# Side-chain swaps in a minibinder against shikimate kinase

The target is bacterial shikimate kinase.

Target sequence: MCSIKAKKPIVYLTGFMGSGKSTVGSKLAKALGQRFFDLDEVIEQRLGKTIPQIFEEKGEEYFRQVESETLKELSTQRHAVIALGGGAILEEENLNLVKETGVLIWLMAEPSEIYRRVGNSDKRPLLQGKDGNTLSREEVYRRIEWLLQIRQPYYEQANLSVETTGKSVEEIVEEIIEKLKD

Starting binder sequence: DIRRFFKRMSKEELKELIDLAKFLMKAVGIIFEEFKDDDDPDKKFAKDLFDFLRELYFILKIELRKQR

This is the structural model for those sequences.
């Protein structure tokens, strides 16, 4: 049986899209004999609406309130693995709660699918502005690079990090378990 | 400081990107809702793209607050 540090019973997973937070989280929880929660899925179950529906119908401020309330509730688990949604730790209160109640693991991944899709189409909505302006391919890449750089300090506050690019889910789970023993 | 390496965006440029991110979130959300099969790779991509745009939107709002 793998032991987790005595004072922090929860493992939180965060990371960029394509990092496999829920897939890794589900398998990690199974390996540890613990419950798995995906924060976004719990929010959706509570409200009976998808995340995009919540944003459209109730707005961003409402979503952030529900997100923080739901996270606080989940943080009372004795032992769990919790996958966090995009931007959850950007709220300082959420980050503090996560670090007080568990170990925050940043699953590092290259956003290669976004680069591939953005770079291959000038006509996709992602590449066009609200008024129809089209950014050059270089401007799009420069803005993506800038955005990745400004987000990094927020995720560097995680207790641990694991590079996921080129690794199987099983390899990632094993690496997490080894890092948790230390 | 990594942000000093890249051109720092103006307050107006940040506002434009925030509006764009919000617009794209809405568009991707509509597309996501039209997929019926949860195992469809395109539905999974739309969900991942929405998640990325959500994080981007929140980061941009934080950066706008810093532009004082």
């Amino acid at each position: 049986m793998c032991s987790i540090k005595a004072k922090k019973p929860i493992v939180y997973l965060t990371g960029f899209m394509g990092s496999g937070k829920s897939t890794v989280g589900s398998k990690l929880a199974k390996a540890l004999g613990q419950r798995f929660f995906d924060l976004d899925e719990v929010i959706e179950q509570r409200l009976g609406k998808t995340i995009p529906q919540i944003f459209e119908e109730k707005g961003e401020e409402y979503f952030r309130q529900v997100e923080s309330e739901t996270l606080k509730e989940l943080s009372t688990q004795r032992h769990a693995v919790i996958a966090l949604g995009g931007g959850a730790i950007l709220e300082e209160e959420n980050l503090n709660l996560v670090k007080e109640t568990g170990v925050l693991i940043w699953l590092m991944a290259e956003p290669s699918e976004i680069y591939r899709r953005v770079g291959n189409s000038d006509k996709r909505p992602l590449l066009q502005g609200k008024d129809g302006n089209t950014l050059s391919r270089e401007e799009v890449y420069r803005r993506i690079e800038w955005l990745l750089q400004i987000r990094q300090p927020y995720y560097e506050q995680a207790n641990l990090s694991v590079e996921t690019t080129g690794k199987s889910v099983e390899e990632i789970v094993e690496e997490i378990i080894e890092k948790l023993k230390d | 400081d990594i942000r000093r390496f890249f051109k720092r965006m103006s307050k107006e440029e940040l506002k434009e990107l925030i509006d764009l991110a919000k617009f794209l979130m809405k568009a991707v959300g509509i597309i996501f809702e039209e997929f019926k099969d949860d195992d469809d790779p395109d539905k999974k991509f739309a969900k991942d793209l929405f998640d990325f745009l959500r994080e981007l939107y929140f980061i941009l709002k934080i950066e706008l607050r810093k532009q004082r």

All structures here, and all verdicts on whether a swap strengthens, weakens or maintains binding, are computed rather than measured.

## 1. K26->N/F50->V

With K26->N/F50->V, the design is predicted to bind more weakly than the starting binder, which remains the reference, the best design so far. The binder's F50 ring covers target I51, P52 and F55, whereas valine reaches only P52. Position 26 only grazes the target with either side chain. Poorer coverage of this hydrophobic patch is a likely cause, though the swaps are not tested separately.

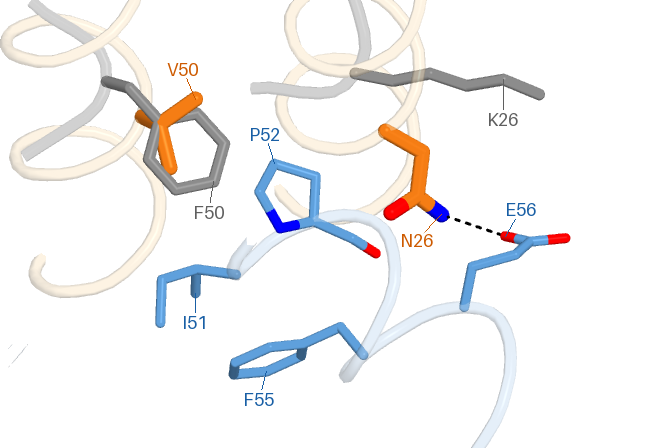
F50->V and K26->N beside target I51, P52, F55 and E56, with old side chains gray, new ones orange and target residues blue. Dashes in these pictures mark polar contacts in a single prediction; the description keeps to bonds found in a majority of the models.

## 2. I2->L/F6->R/F32->I

The combination I2->L/F6->R/F32->I is predicted to boost binding and becomes the reference. The contacts do not explain why. Binder position 2 lets go of target Q149, position 6 leaves target W146 to brush Q149 and I150, and position 32 loses target T50 and most of its contact with P52. Elsewhere, binder R54 gains contact with target G85. All three swaps carry forward, with none singled out.

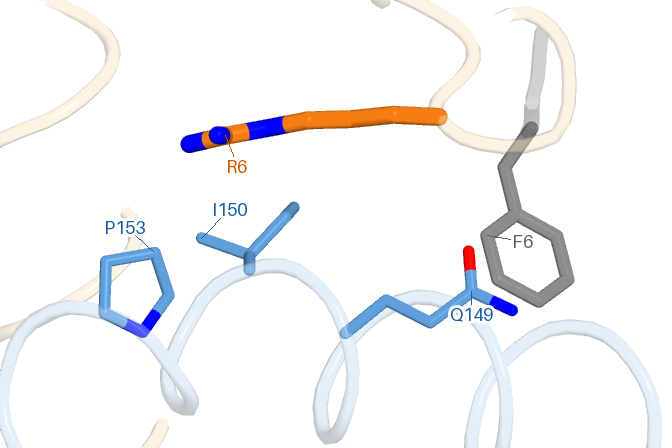
F6->R near target Q149, I150 and P153, with the old binder overlaid on the new pose.

## 3. R8->N/L17->M/E63->T

Predicted affinity is essentially unchanged by R8->N/L17->M/E63->T, so the reference stays. Binder M17 settles against target W146, where leucine only skimmed R143, while the shorter T63 loosens the binder's contact with target I150. Position 8 makes no lasting contact either way. The gain and the loss may offset each other.

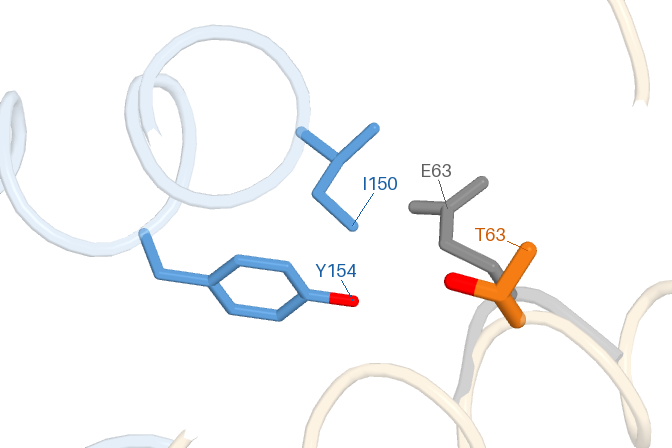
E63->T beside target I150 and Y154.

## 4. R8->M/I59->L

The design with R8->M/I59->L is predicted to bind about as tightly as the reference and is not kept. Leucine at binder position 59 retains target L90 and R151 and exchanges I150 for Y154, while M8 stays off the interface. Position 59 appears to accept either of these equally sized aliphatic side chains.

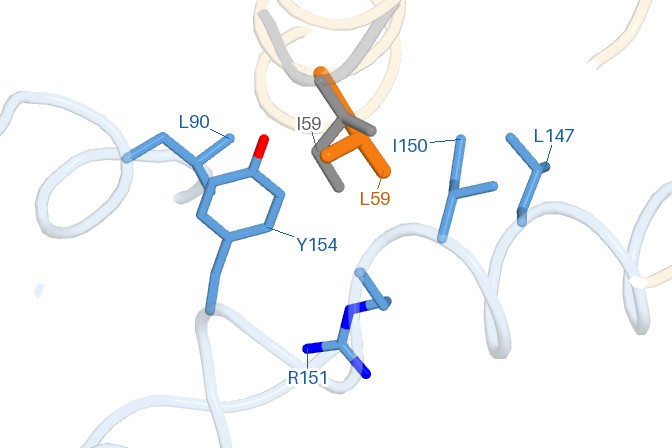
I59->L among target L90, L147, I150, R151 and Y154.

## 5. L17->D/L49->Y/F58->W

Predicted affinity is lower with L17->D/L49->Y/F58->W, and the swaps are dropped. Binder D17 gains a salt bridge to target R143, and Y49 reaches target V118, L126 and L127. However, the bulkier W58 trades target F55 for L90, and binder I62 and K66 both lose target Y154. The new contacts may not repay the loss of these aromatic partners.

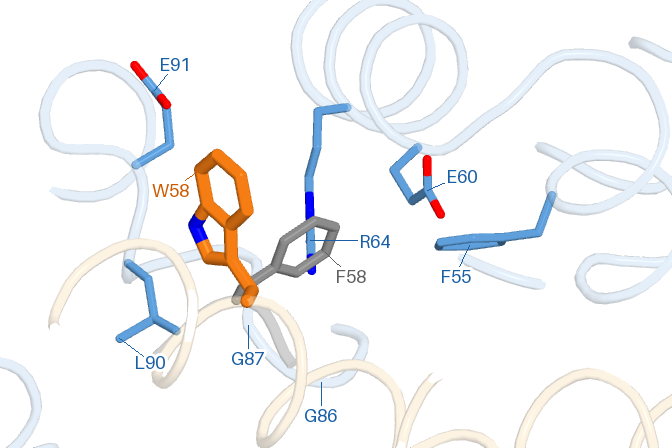
F58->W with target F55, E60, R64 and L90.

## 6. M25->F/E33->K/E63->S

Together, M25->F/E33->K/E63->S are predicted to diminish binding, leaving the reference in place. Binder F25 meets target F55 just as methionine does. Binder E33 hydrogen-bonds to target Q53, but lysine gives up that bond and rests against T50. The small S63 contacts target W146 instead of I150. Either the lost hydrogen bond or the altered packing could contribute.

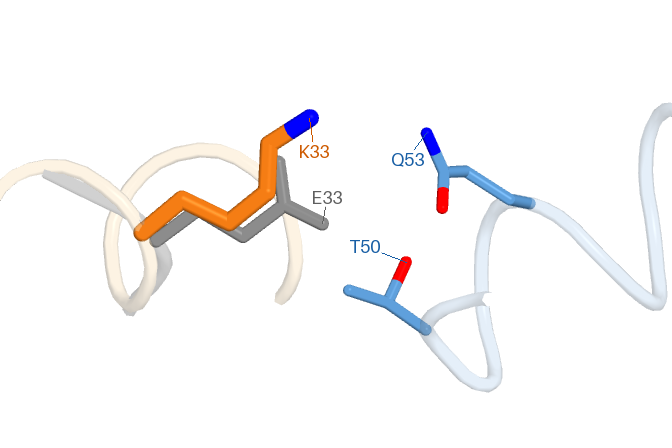
E33->K near target T50 and Q53, with the old binder overlaid on the new pose.

## 7. I31->V/D42->T/F58->N

The I31->V/D42->T/F58->N design is predicted to bind more weakly and is set aside. Each swap removes something: V31 no longer reaches target L126, and neutral T42 loses the salt bridge to target K123. Small, polar N58 cannot reproduce the ring's packing against target F55 and R64. Any of these losses could account for the result.

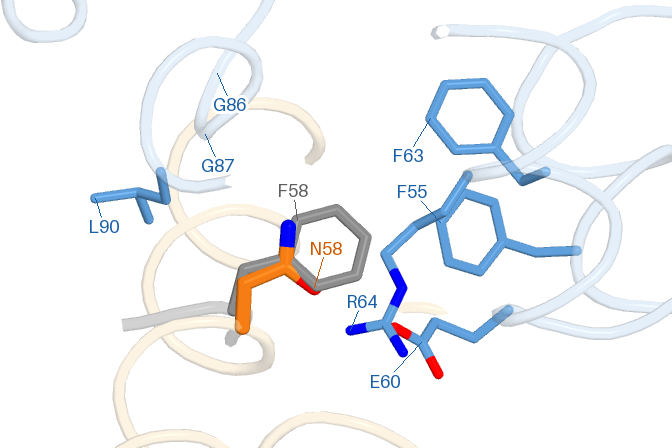
F58->N among target F55, R64, G86, G87 and L90.

## 8. M9->V/E55->I

M9->V/E55->I lowers predicted affinity, so the reference holds. Binder position 9 keeps its contact with target W146. Binder E55 forms a salt bridge with target R151 and a hydrogen bond with Y155, whereas isoleucine can form neither and lies against target F16 and G86. Depriving those polar groups of their partner is the likelier cost.

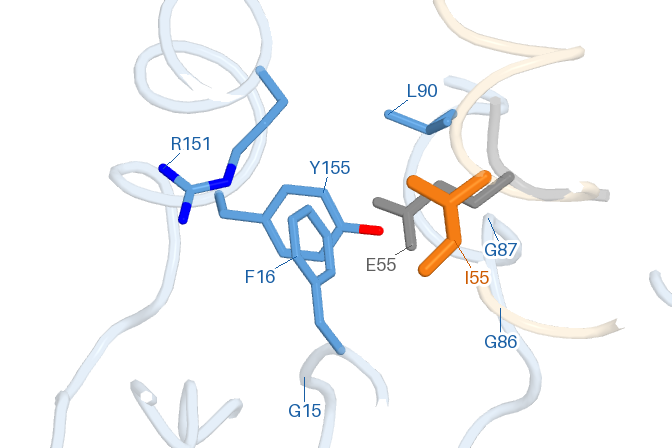
E55->I with target F16, G86, R151 and Y155.

## 9. R6->I/F23->V/K61->A

With R6->I/F23->V/K61->A, the design is predicted to bind far more weakly and is discarded. Alanine removes the salt bridge from binder K61 to target E60, while I6 gains contact with target I150. Binder position 23 has no stable target contact, so shrinking it might instead disturb the binder's own fold. The lost charge pair plausibly contributes, but may not explain so large a drop.

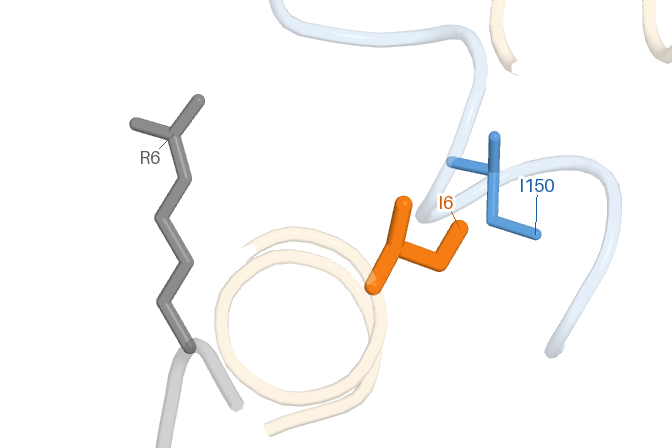
R6->I beside target I150, with the old binder overlaid on the new pose.

## 10. F35->Y/D51->E

F35->Y/D51->E leaves predicted binding about level, and neither swap is adopted. Binder position 35 remains out of contact. Like aspartate, E51 pairs with target K21 and hydrogen-bonds to the G86 backbone, yet sits near the negatively charged target D40. The longer side chain adds contact with target G85 and G86 but keeps the same mix of attraction and repulsion.

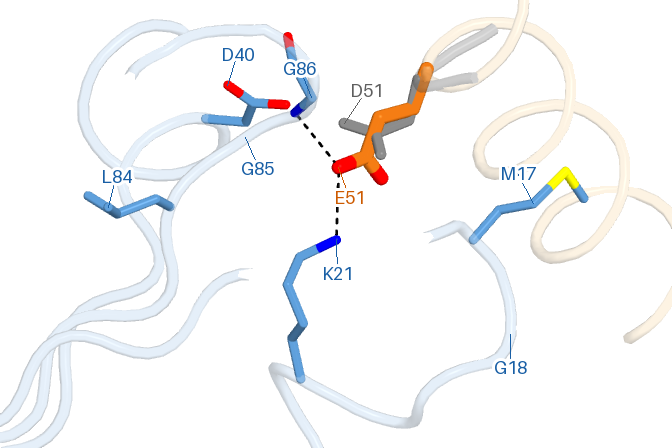
D51->E among target K21, D40, G85 and G86.

## 11. D51->L/R54->K

Predicted affinity is far lower for D51->L/R54->K, and the reference is unchanged. Binder L51 loses both the salt bridge to target K21 and the hydrogen bond to the G86 backbone. Binder K54 keeps its own bond to that backbone and still lies against target F55 and F63, but lacks arginine's salt bridge to D40. Losing these neighboring polar links together probably drives the decline.

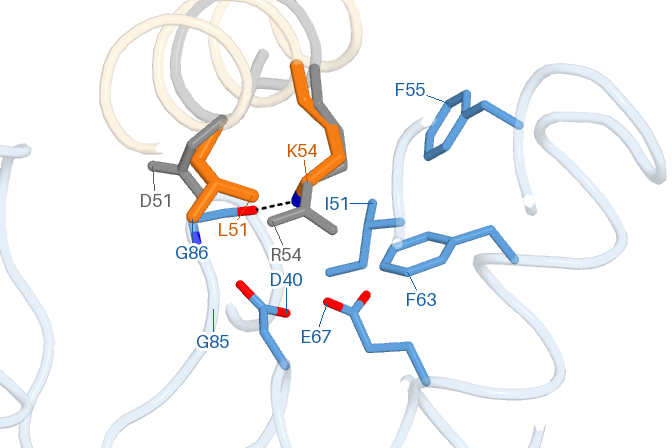
R54->K and D51->L with target D40, I51, F55, F63 and G86.

## 12. M9->R/V28->P/K66->R

The set M9->R/V28->P/K66->R is predicted to diminish binding and is not retained. Both arginines preserve existing contacts, R9 with target W146 and R66 with target Y154. Binder P28 loses target L126, and nearby K26 and E33 lose their polar links to target E56 and Q53. Proline lacks the backbone NH that a helix relies on, so it may distort the binder's second helix.

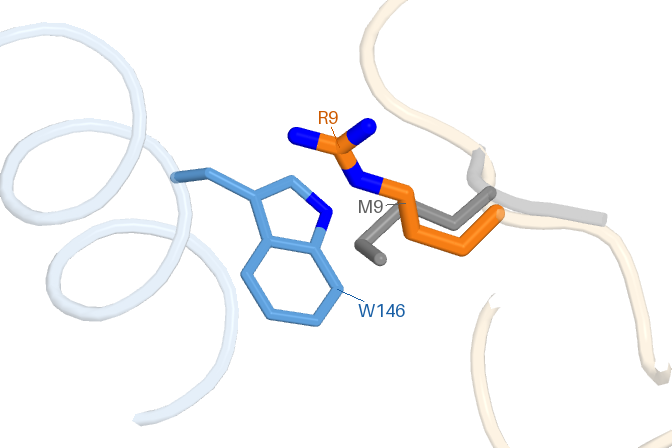
M9->R beside target W146.

## 13. F35->E/D48->E/E55->K

After F35->E/D48->E/E55->K, predicted affinity is much the same, and the reference stays. Binder E35 makes no stable contact, and position 48 exchanges target M17 for a hydrogen bond to the G18 backbone. The charge reversal at 55 removes the bonds to target R151 and Y155. However, the pose shifts, bringing binder L17 onto target W146 and I150, and binder L20 onto target L147. This new packing may compensate.

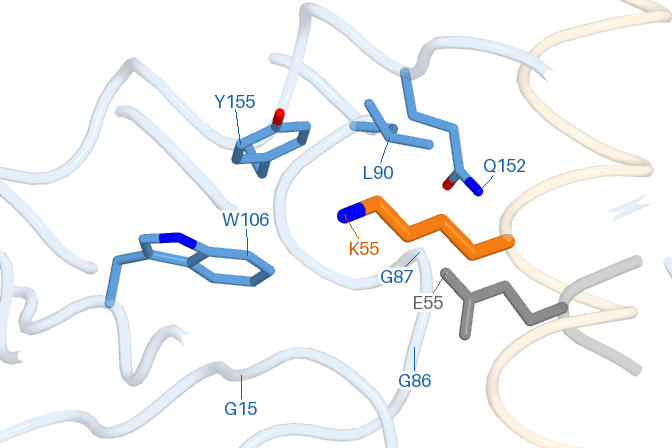
E55->K near target G86, G87, L90 and Y155.

## 14. V28->A/F45->H/E55->R

A binder carrying V28->A/F45->H/E55->R is predicted to bind more weakly, so these swaps are left behind. Binder R55 still hydrogen-bonds to target Y155 but cannot form a salt bridge with the positive R151. Meanwhile, A28 scarcely reaches target L126, and H45 loses close packing with target S121 and K123. The charge reversal may contribute, although design 13 shows that a positive residue here can be accommodated.

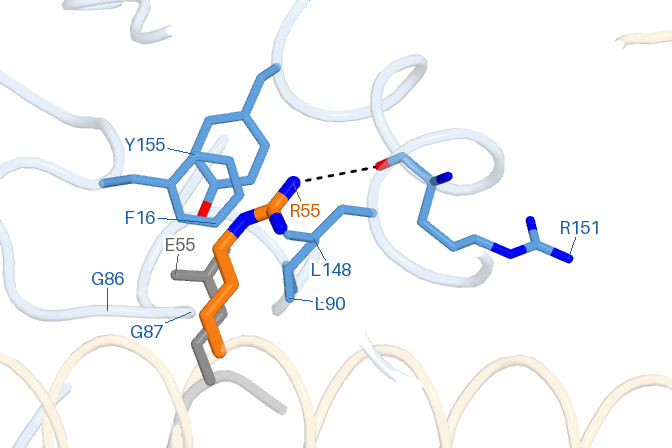
E55->R with target F16, G86, G87, R151 and Y155.

## 15. R8->M/D51->S

The R8->M/D51->S design is predicted to bind more tightly, and both swaps enter the reference. Binder S51 keeps the hydrogen bond to the target G86 backbone while shedding both the attraction to K21 and the repulsion from D40. A small, neutral hydrogen-bonding group may suit this mixed-charge site better than an acid.

Binder M8 has no stable contact and brings no evident gain in design 4, making serine the likelier contributor. Elsewhere, binder L2 and L14 gain contact with target Q149 and W146, respectively.

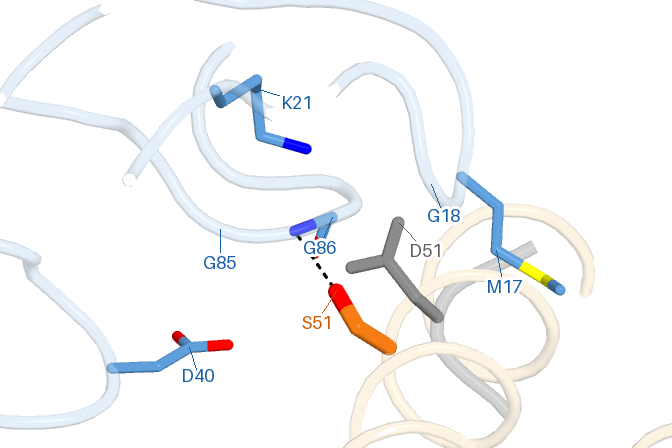
D51->S among target K21, D40, G85 and G86.

## 16. F23->Y/R54->K/K61->I

Against the new reference, F23->Y/R54->K/K61->I gives lower predicted affinity and is rejected. This time binder K54 keeps the salt bridge to target D40 along with arginine's other main contacts, and Y23 stays off the interface. The clearest loss is the salt bridge from binder K61 to target E60. Design 9 also loses it, suggesting that it matters, although both designs alter position 23 too.

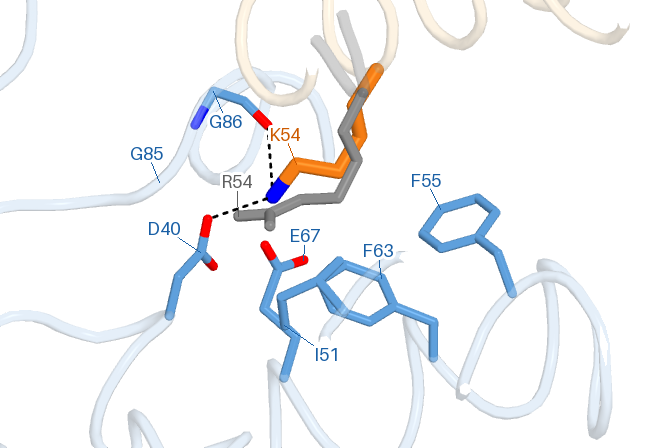
R54->K with target D40, F55, F63 and G86.

## 17. D48->W/S51->L

The pair D48->W/S51->L is predicted to diminish binding sharply, and the reference stands. Bulky W48 lodges against target M17 and I114, while L51 forfeits the hydrogen bond to target G86. The pose shifts, and binder K47 loses its salt bridge to target E44. As in design 11, leucine at 51 accompanies a large drop, suggesting a poor fit to this polar site, though it is never tested alone.

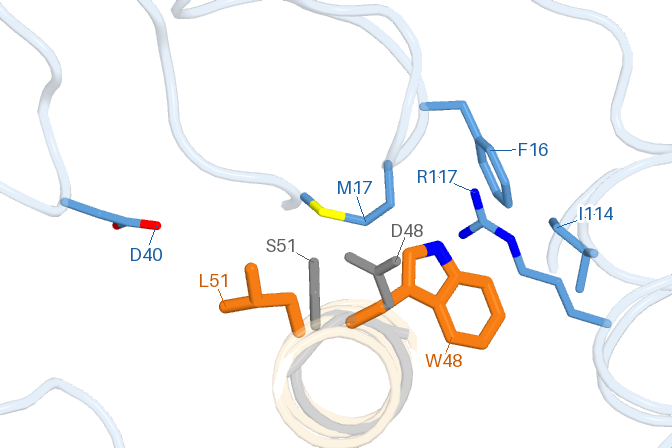
D48->W and S51->L near target M17, D40 and I114, with the old binder overlaid on the new pose.

## 18. F50->W/F58->D

Predicted affinity falls with F50->W/F58->D, so neither swap is kept. Binder W50 retains target I51, P52 and F55. Binder D58 gains a salt bridge to target R64, but abandons the F55 and F63 rings and approaches the like-charged E60. Binder R54 also switches from target D40 to E67. The new charge pairs seem a poor substitute for aromatic packing.

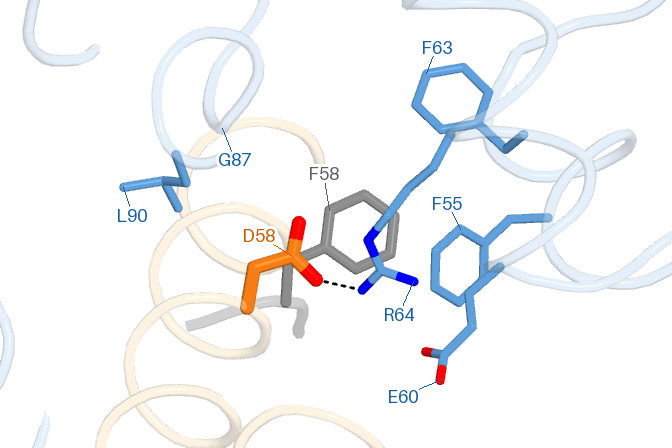
F58->D among target F55, E60, F63 and R64.

## The resulting binder

The best overall is design 15, which carries I2->L/F6->R/R8->M/F32->I/D51->S relative to the start. It is predicted to bind far more tightly than the starting binder, and its interface is modelled with confidence.

Final sequence: DLRRFRKMMSKEELKELIDLAKFLMKAVGIIIEEFKDDDDPDKKFAKDLFSFLRELYFILKIELRKQR

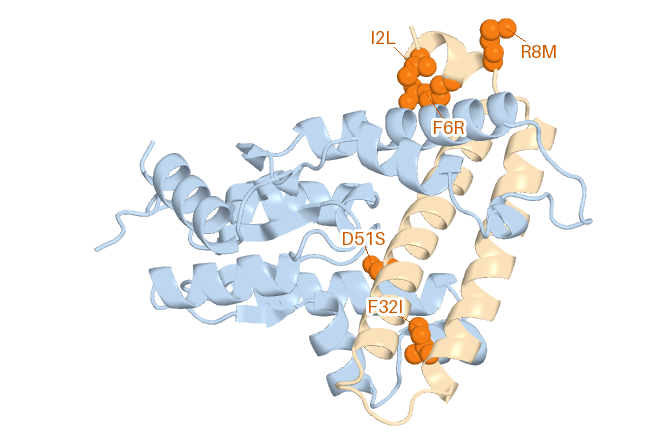
The whole final complex, with the target pale blue, the binder pale orange and side chains that differ from the start as orange spheres.

## What this target wants from a binder

The binder's third helix carries most of the modelled interface. Because the swaps come in groups, preferences at single positions are inferences.

The predictions favor phenylalanine at binder positions 50 and 58, covering target I51, P52, F55 and F63, and isoleucine or leucine at 59, against target L90. At 51 they favor a small, neutral side chain that hydrogen-bonds to the target G86 backbone. They also support keeping binder R54, E55 and K61 opposite target D40, R151 and E60, respectively, although a shifted pose tolerates lysine at 55.

Outside that helix, the favored design keeps binder E33 hydrogen-bonded to target T50 and Q53, and hydrophobic M9 and L14 against target W146. Binder L2, R6 and I32 are favored as a group, for reasons the contacts leave unclear.

The predictions argue against leucine at binder position 51, isoleucine or arginine at 55, shrinking F50, replacing F58 with a small polar residue or tryptophan, removing the charge at 61, and placing proline within the second helix.